Minibinder design against the F420-nonreducing hydrogenase VhtD-2 from Archaeoglobus

Target sequence: MSRILVVGVGNPLMGDDGLGIRVVEELKRRRLPKNVTVMDGGTGSFDLVNYFFFYDVVVIVDAVNFGGKPGRVYRLPVERVLKRKIASIHDLDIFYAISAMSAIQAMPRVILIGAEVKNLAEFSEMSSEAEEAVKKVVKRIVKLVTPSSGRRARIRRTRVQRLKPAPT

Starting binder sequence: DEQEEPIRKIIRALKLLLSSPDASWDDFEALAELLREEYERMKKEKDPERREEQEELFRRAAVALAKFLKQLFEKEDE

Computed backbone of the complex, before any changes:
Amino acid sequence: MSRILVVGVGNPLMGDDGLGIRVVEELKRRRLPKNVTVMDGGTGSFDLVNYFFFYDVVVIVDAVNFGGKPGRVYRLPVERVLKRKIASIHDLDIFYAISAMSAIQAMPRVILIGAEVKNLAEFSEMSSEAEEAVKKVVKRIVKLVTPSSGRRARIRRTRVQRLKPAPT
Amino acid sequence: DEQEEPIRKIIRALKLLLSSPDASWDDFEALAELLREEYERMKKEKDPERREEQEELFRRAAVALAKFLKQLFEKEDE
Repeated sequence: MSRILVVGVGNPLMGDDGLGIRVVEELKRRRLPKNVTVMDGGTGSFDLVNYFFFYDVVVIVDAVNFGGKPGRVYRLPVERVLKRKIASIHDLDIFYAISAMSAIQAMPRVILIGAEVKNLAEFSEMSSEAEEAVKKVVKRIVKLVTPSSGRRARIRRTRVQRLKPAPT
Repeated sequence: DEQEEPIRKIIRALKLLLSSPDASWDDFEALAELLREEYERMKKEKDPERREEQEELFRRAAVALAKFLKQLFEKEDE
């Protein structure tokens, strides 16, 4: 069974930038499979890479500013984000850590789930578009991490063959 | 005690490069390759205590390599 980390990043004091943290809060209220760990990643420090060594798949949840419609949800392999220097609202240190791990071929499969921002005002509430995006992202993550007989679109595809770097 | 593990040499090299104005992408690629080799070596370690020690050192090296990469990107954006 693949070990999955879901880590949300962002700043809940900055309007829609709190989206990743809100998703984590919502996921923690749910019963998820035992192979799934949900973590508040704060603002995305380098040290988060230490957790990646214990997982086969890492899902990063973040607010993004790709110029799309507010509340739009994206699912991207992290390589696409790193290659274009298209990042979340912040230039997060975790993305440099992911790039370094990729260069040494010591990386789990990493997926970015992002939602387009509308409002970043300090001490503001999340926009209605971002609130709706939280619901969509939670649903996508639950579906992604929950096994379903008969479904073919799972993270268990053959190329997720156990990228686990170190045993426990 | 006199034998220094290759991973500790890599960490020290990364720390020196982080303070160097002449650090380059070639240095990053070289250290990334050395660290990849150490990662493969660590995966073969069977002694639990030794493995835990090496994993900690490797995580420190990975963080240092990430900081070095960020420095290289910021230098190009000048």

All structures and effects described here were predicted by modelling and remain experimentally unverified.

The first mutant had serine in place of Phe58, leucine in place of Ala66 and phenylalanine in place of Leu69. The predicted outcome was a steep decline in binding from the starting design, which stayed the template. No reliable pose emerged. Phe58 had packed against target Phe53, Ile104 and Ala106, Ala66 against Phe46 and Ala97, and Leu69 against Tyr96 and Ser99. Lost hydrophobic contact or added crowding may have been responsible.

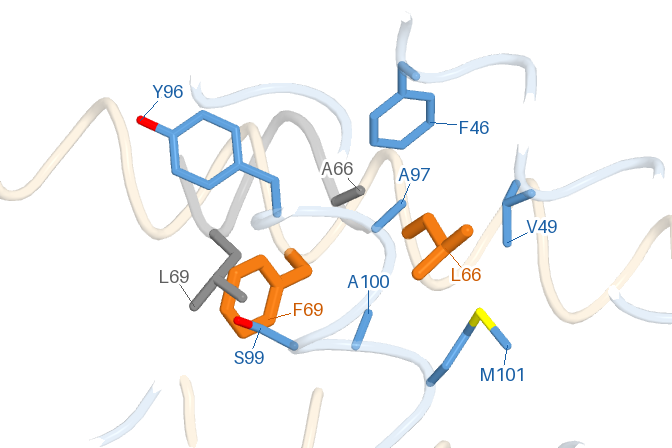
Leu66 and Phe69 near target Phe46, Tyr96 and Ala97, with old side chains gray, new ones orange and target residues blue. Throughout, dashed lines are the polar contacts of just the one model drawn; some don't hold up in repeat predictions, and the text doesn't count them.

With tyrosine in place of both Phe58 and Lys67, and isoleucine in place of Lys70, binding was expected to weaken sharply. The model could not place this mutant confidently. Both lysines had rested on target Phe46, and Lys70 had also met Tyr96 and formed a salt bridge with Asp93, which isoleucine cannot make.

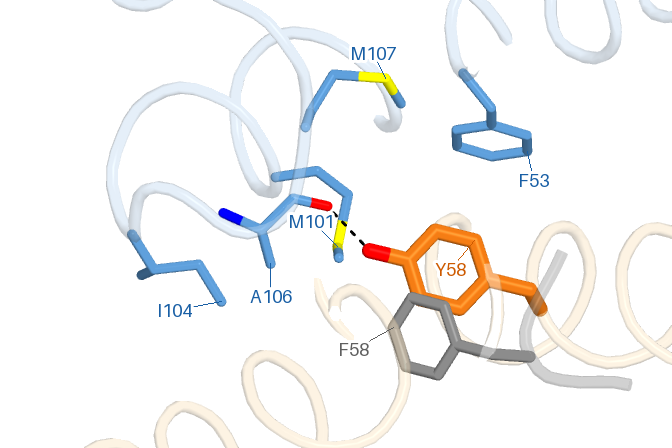
Tyrosine in place of Phe58, with target Phe53, Ile104 and Ala106.

After substitution of isoleucine in place of Lys43, glycine in place of Arg51 and glutamate in place of Leu65, predicted affinity was far lower. The pose was uncertain. Only Leu65 had made steady contact, with target Ala100, so burying a charge against that nonpolar surface was a plausible cause.

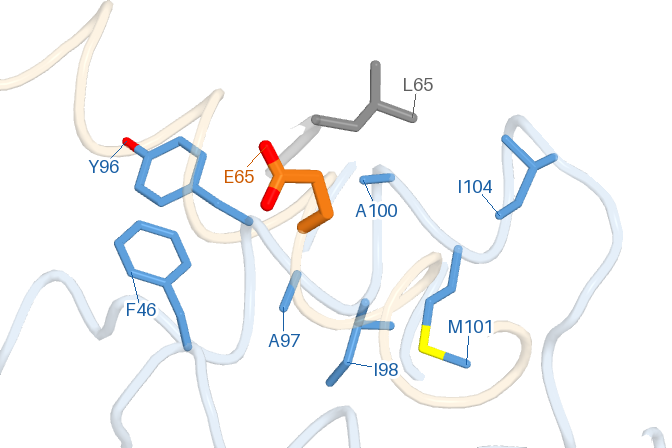
Glutamate in place of Leu65, overlaid on the earlier pose near target Ala100.

For aspartate in place of Glu29, asparagine in place of Arg59 and isoleucine in place of Val63, the computed result was a wash. Asp29 gained salt bridges with target Arg162 and Lys164, and Phe58 reached Met101, without evident benefit. Asn59 kept the contacts with target Asn50 and Phe53, while Ile63, like valine, only grazed the surface around Phe46. The template was unchanged.

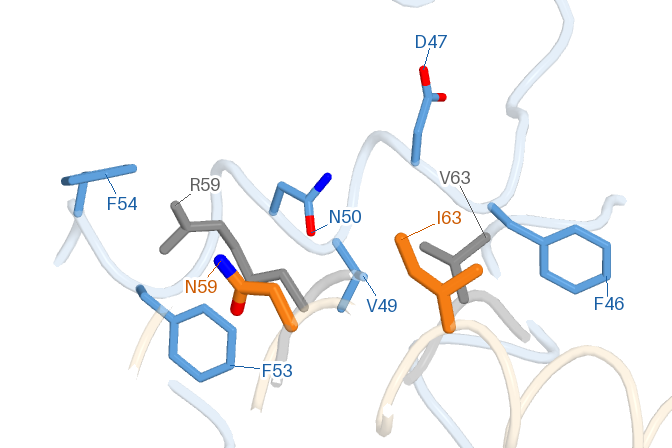
Asn59 and Ile63 with target Phe46, Asn50 and Phe53.

Isoleucine in place of Phe58, phenylalanine in place of Arg59 and leucine in place of Lys70 left the binder much weaker in the prediction. No dependable pose was found. The substitutions altered both residues lying on target Phe53 and removed the charge facing Asp93, so the cause could not be narrowed down.

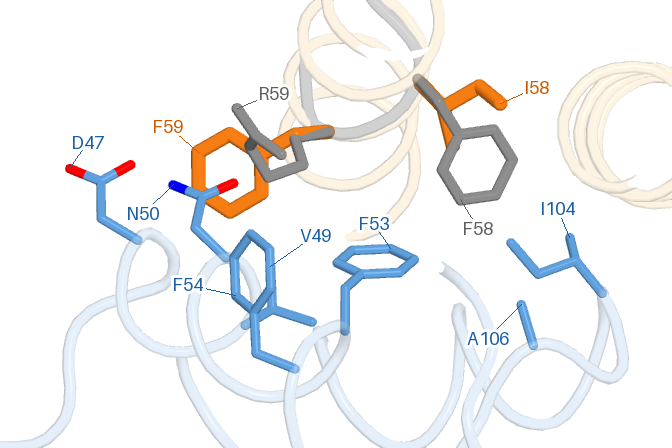
Phe59 and Ile58 overlaid on the earlier pose near target Asn50, Phe53 and Ile104.

According to the prediction, the mutant with glutamine in place of Leu34, glycine in place of Ala66 and histidine in place of Phe73 bound better, and it became the template. Phe73 had packed on target Lys85 and Tyr96, whereas His73 packed on Ile86 and Tyr96 and hydrogen-bonded to the tyrosine. A polar ring may have suited that partner better. Gly66 only brushed the surface where alanine had packed, and position 34 stayed out of contact.

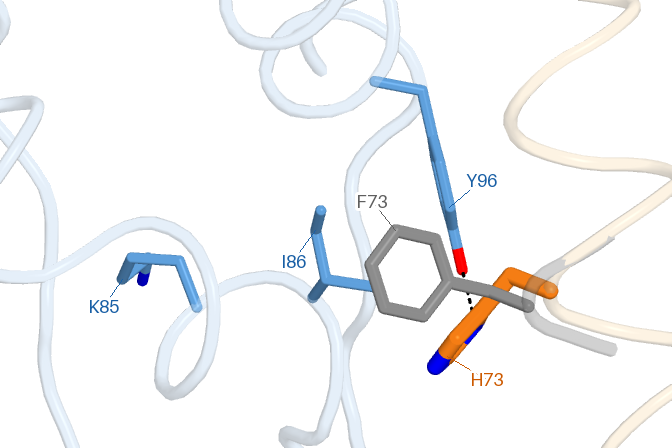
Histidine in place of Phe73, with target Lys85, Ile86 and Tyr96.

The next mutant carried tyrosine in place of Phe28, glutamine in place of Glu55 and leucine in place of Phe58. Predicted binding improved, making it the new template. Tyr28 loosened the contact with target Ala103, Gln55 grazed Phe53, and Leu58 gave up the phenylalanine's packing. Contacts with target Ser99 and Ile86 also went. However, binder Arg36 gained a hydrogen bond to the backbone of target Ala103 and Tyr39 reached Gln105, so the benefit may have been indirect.

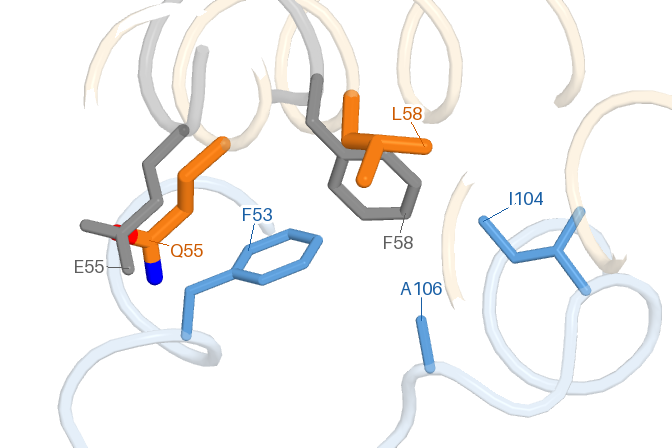
Leu58 and Gln55 with target Phe53, Ile104 and Ala106.

With asparagine in place of Gly66 and tryptophan in place of Lys70, binding was expected to stay about the same. In a shifted pose, Asn66 hydrogen-bonded to target Asn50 and the Phe46 backbone, and binder Glu40 and Lys43 bonded to Gln105. Trp70 packed on Phe46 and Asp93 without the salt bridge, Arg36 lost its backbone bond, and Arg59 approached the like-charged target Arg3. Gains and losses apparently cancelled, and the template stood.

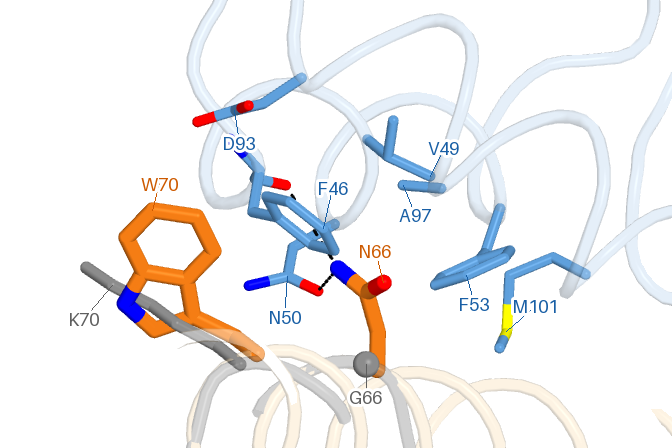
Asn66 and Trp70 near target Phe46, Asn50 and Asp93, with the old binder overlaid on the new pose.

After substitution of serine in place of Arg36, leucine in place of Tyr39 and methionine in place of His73, modelled affinity was much lower. The new residues still met target Ile104, Ala106 and Tyr96, respectively, but the hydrogen bonds to Ala103 and Tyr96 vanished, as did packing on Gln105. The remaining contacts seemingly could not compensate.

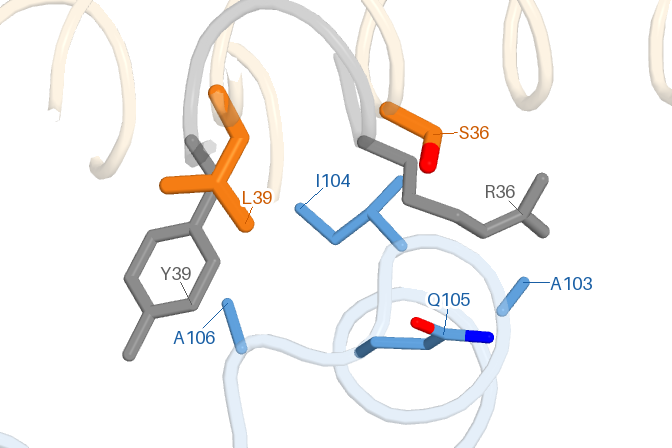
Leu39 and Ser36 with target residues Ala103 to Ala106.

For serine in place of Arg36 with proline in place of Lys67, the predicted result was a large loss. There was no trustworthy pose. Serine was probably too short to reach the target Ala103 backbone, and proline could have distorted the binder's third helix where it met target Phe46.

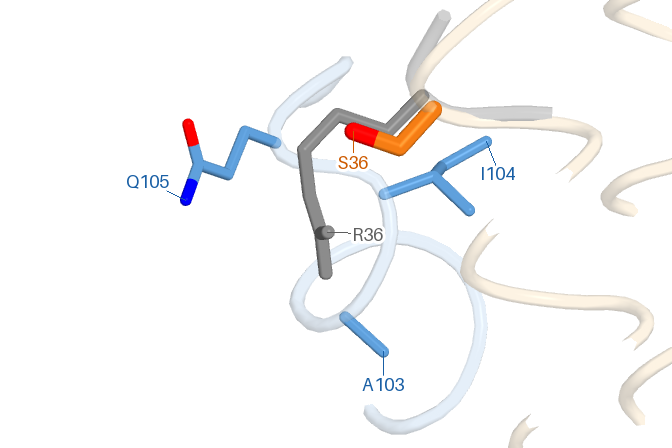
Serine in place of Arg36, with target Ala103, Ile104 and Gln105.

Isoleucine in place of Arg36 and methionine in place of Gly66 left the binder far weaker by computation. Its placement was unresolved. The isoleucine side chain could not hydrogen-bond to target Ala103, and methionine may have been too long for the space beside target Phe46 and Ala97, although asparagine had been accommodated there.

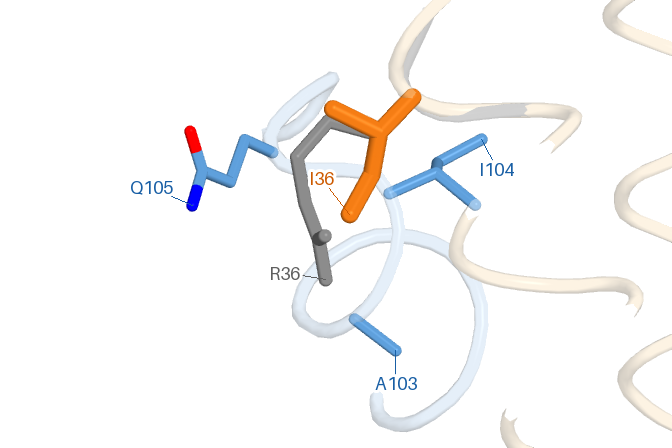
Isoleucine in place of Arg36, overlaid on the earlier pose near target Ala103, Ile104 and Gln105.

The mutant with glutamine in place of Trp25 and isoleucine in place of Val63 was predicted to bind better, and took over as template. Valine had packed on target Phe46 alone, while the longer isoleucine also reached Val49. Position 25 had no steady contact either way. The added hydrophobic packing may have helped, but Ile63 had appeared earlier in a neutral mutant, so any benefit probably depended on context.

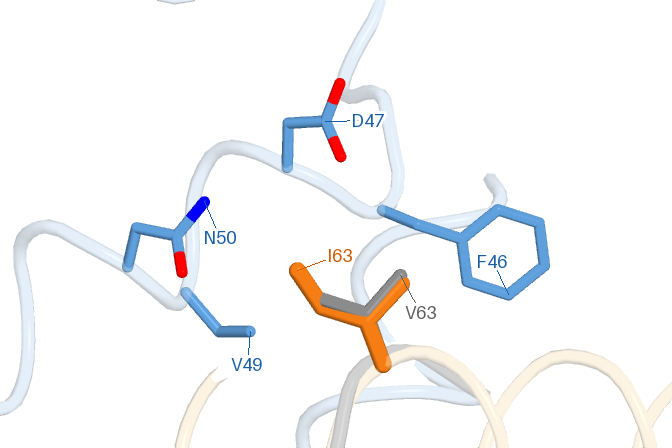
Isoleucine in place of Val63, with target Phe46 and Val49.

Another mutant had isoleucine in place of Leu35 and arginine in place of Lys67. Predicted binding declined steeply. The original residues had packed on target Ile104 and Phe46, respectively, and the mutant had no convincing pose. Both substitutions preserved chemical character, suggesting that shape mattered at one or both sites.

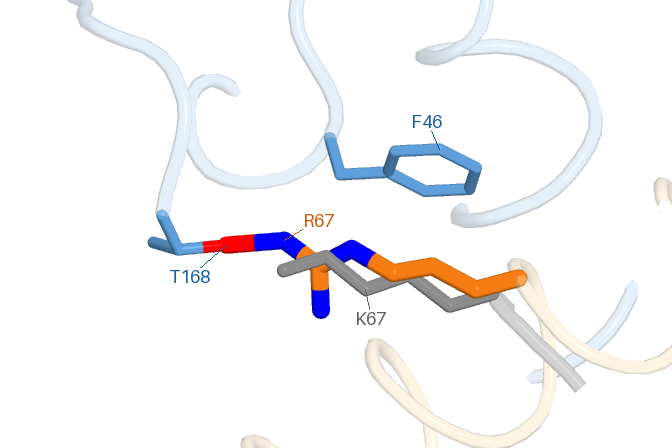
Arginine in place of Lys67, with target Phe46 and Thr168.

With alanine in place of Glu33 and glycine in place of Ala62, binding was expected to strengthen, and the mutant became the template. Position 33 stayed out of contact, and Gly62, like alanine, only skimmed target Ala100, Met101 and Ile104. Binder Arg36 lost its packing on Gln105, and Arg59 on Asn50. The contacts did not explain the gain.

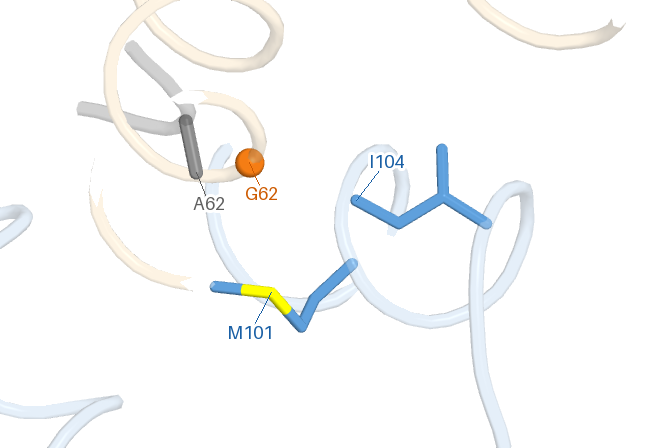
Glycine in place of Ala62, with target Met101 and Ile104.

After substitution of methionine in place of Leu35, tyrosine in place of Arg36 and tryptophan in place of Gln55, computed affinity was far lower. No pose was well supported. Leu35 and Arg36 had both packed on target Ile104, so that fit may have been disturbed. Gln55 had made no steady contact.

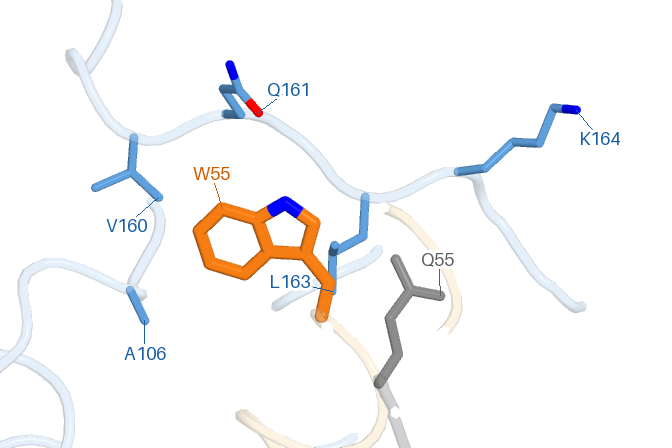
Tryptophan in place of Gln55, with target Ala106, Val160 and Leu163.

For methionine in place of Glu52, phenylalanine in place of Leu58 and isoleucine in place of Lys70, the predicted result was a heavy loss. The pose shifted, with Phe58 packing on target Phe53 and Met101, new contacts from binder Ala32 and Tyr39, and Met52 still out of contact. Ile70 kept target Tyr96 but lost Phe46 and the Asp93 salt bridge, while Arg59 left Phe53 and Ile63 left Val49. The new packing apparently failed to offset these losses.

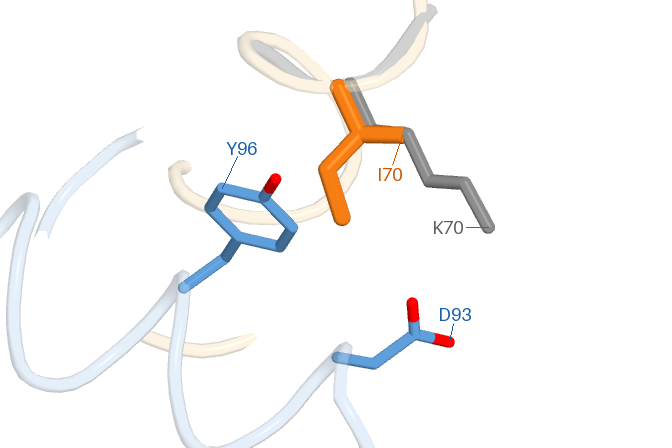
Isoleucine in place of Lys70 near target Asp93 and Tyr96, with the old binder overlaid on the new pose.

Tyrosine in place of Ile63 and valine in place of Lys67 left the binder holding much less tightly in the model. Both still touched target Phe46, but Tyr63 traded nonpolar Val49 for charged Asp47. That exchange, or valine's poor suitability for a helix, may have been costly.

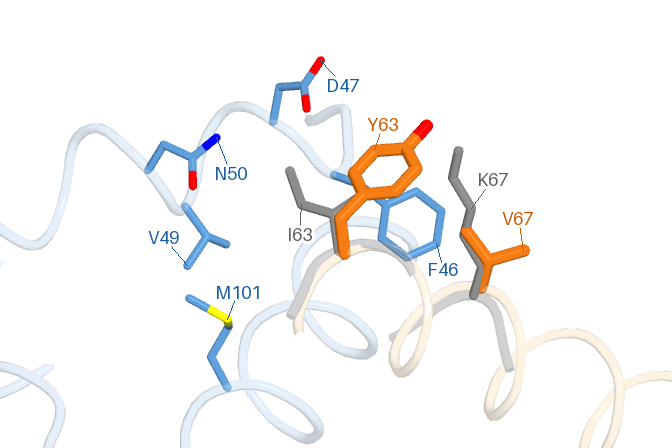
Tyr63 and Val67 with target Phe46, Asp47 and Val49.

According to the prediction, the mutant with alanine in place of Arg36 and glutamine in place of Arg59 bound far worse than the template. Packing on target Ile104 and Phe53 persisted, but binder Glu74 came close to target Asp91. That repulsion and the removal of two positive charges may have contributed.

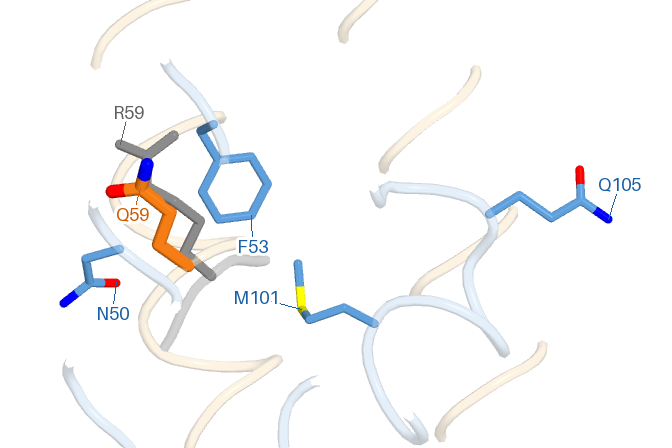
Glutamine in place of Arg59, with target Asn50 and Phe53.

The best design was the template that introduced Ala33 and Gly62, also carrying Gln25, Tyr28, Gln34, Gln55, Leu58, Ile63, Gly66 and His73. It had a confidently modelled interface and was predicted to bind far better than the starting design.

Final binder sequence: DEQEEPIRKIIRALKLLLSSPDASQDDYEALAAQLREEYERMKKEKDPERREEQQELLRRAGIALGKFLKQLHEKEDE

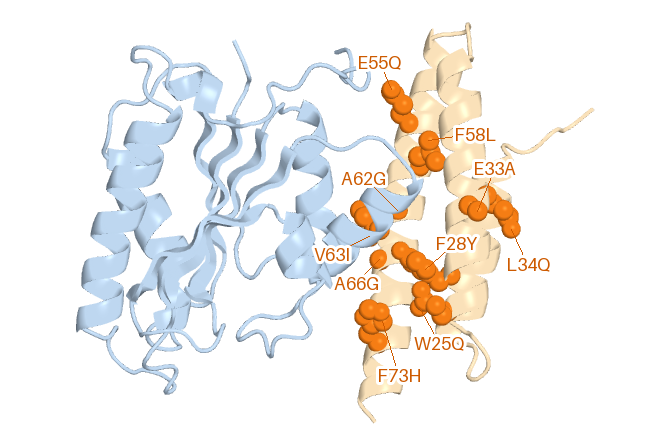
The final complex, with the target pale blue, the binder pale orange and side chains differing from the start as orange spheres.

The predictions favored a largely hydrophobic interface with a few polar anchors, although no substitution was tested alone. On the binder's second helix, they favored Leu35 and the long Arg36 against target Ile104, and aromatic Tyr39 against Gln105 and Ala106. On the third, they favored aliphatic Ile63, Leu65 and Leu69 against target Phe46 and Val49, Ala100 and Tyr96, respectively, with Arg59 on Phe53 and Lys67 on Phe46. Lys70 supplied a positive charge for target Asp93, and His73 a hydrogen-bonding ring for Tyr96. Glycine suited positions 62 and 66, and position 58 did not need an aromatic ring. The substitutions to avoid, seen only in much poorer mutants, were replacements of Leu35, Arg36 or Lys67, glutamate at 65, tyrosine at 63, and large aliphatic residues at 66 or 70.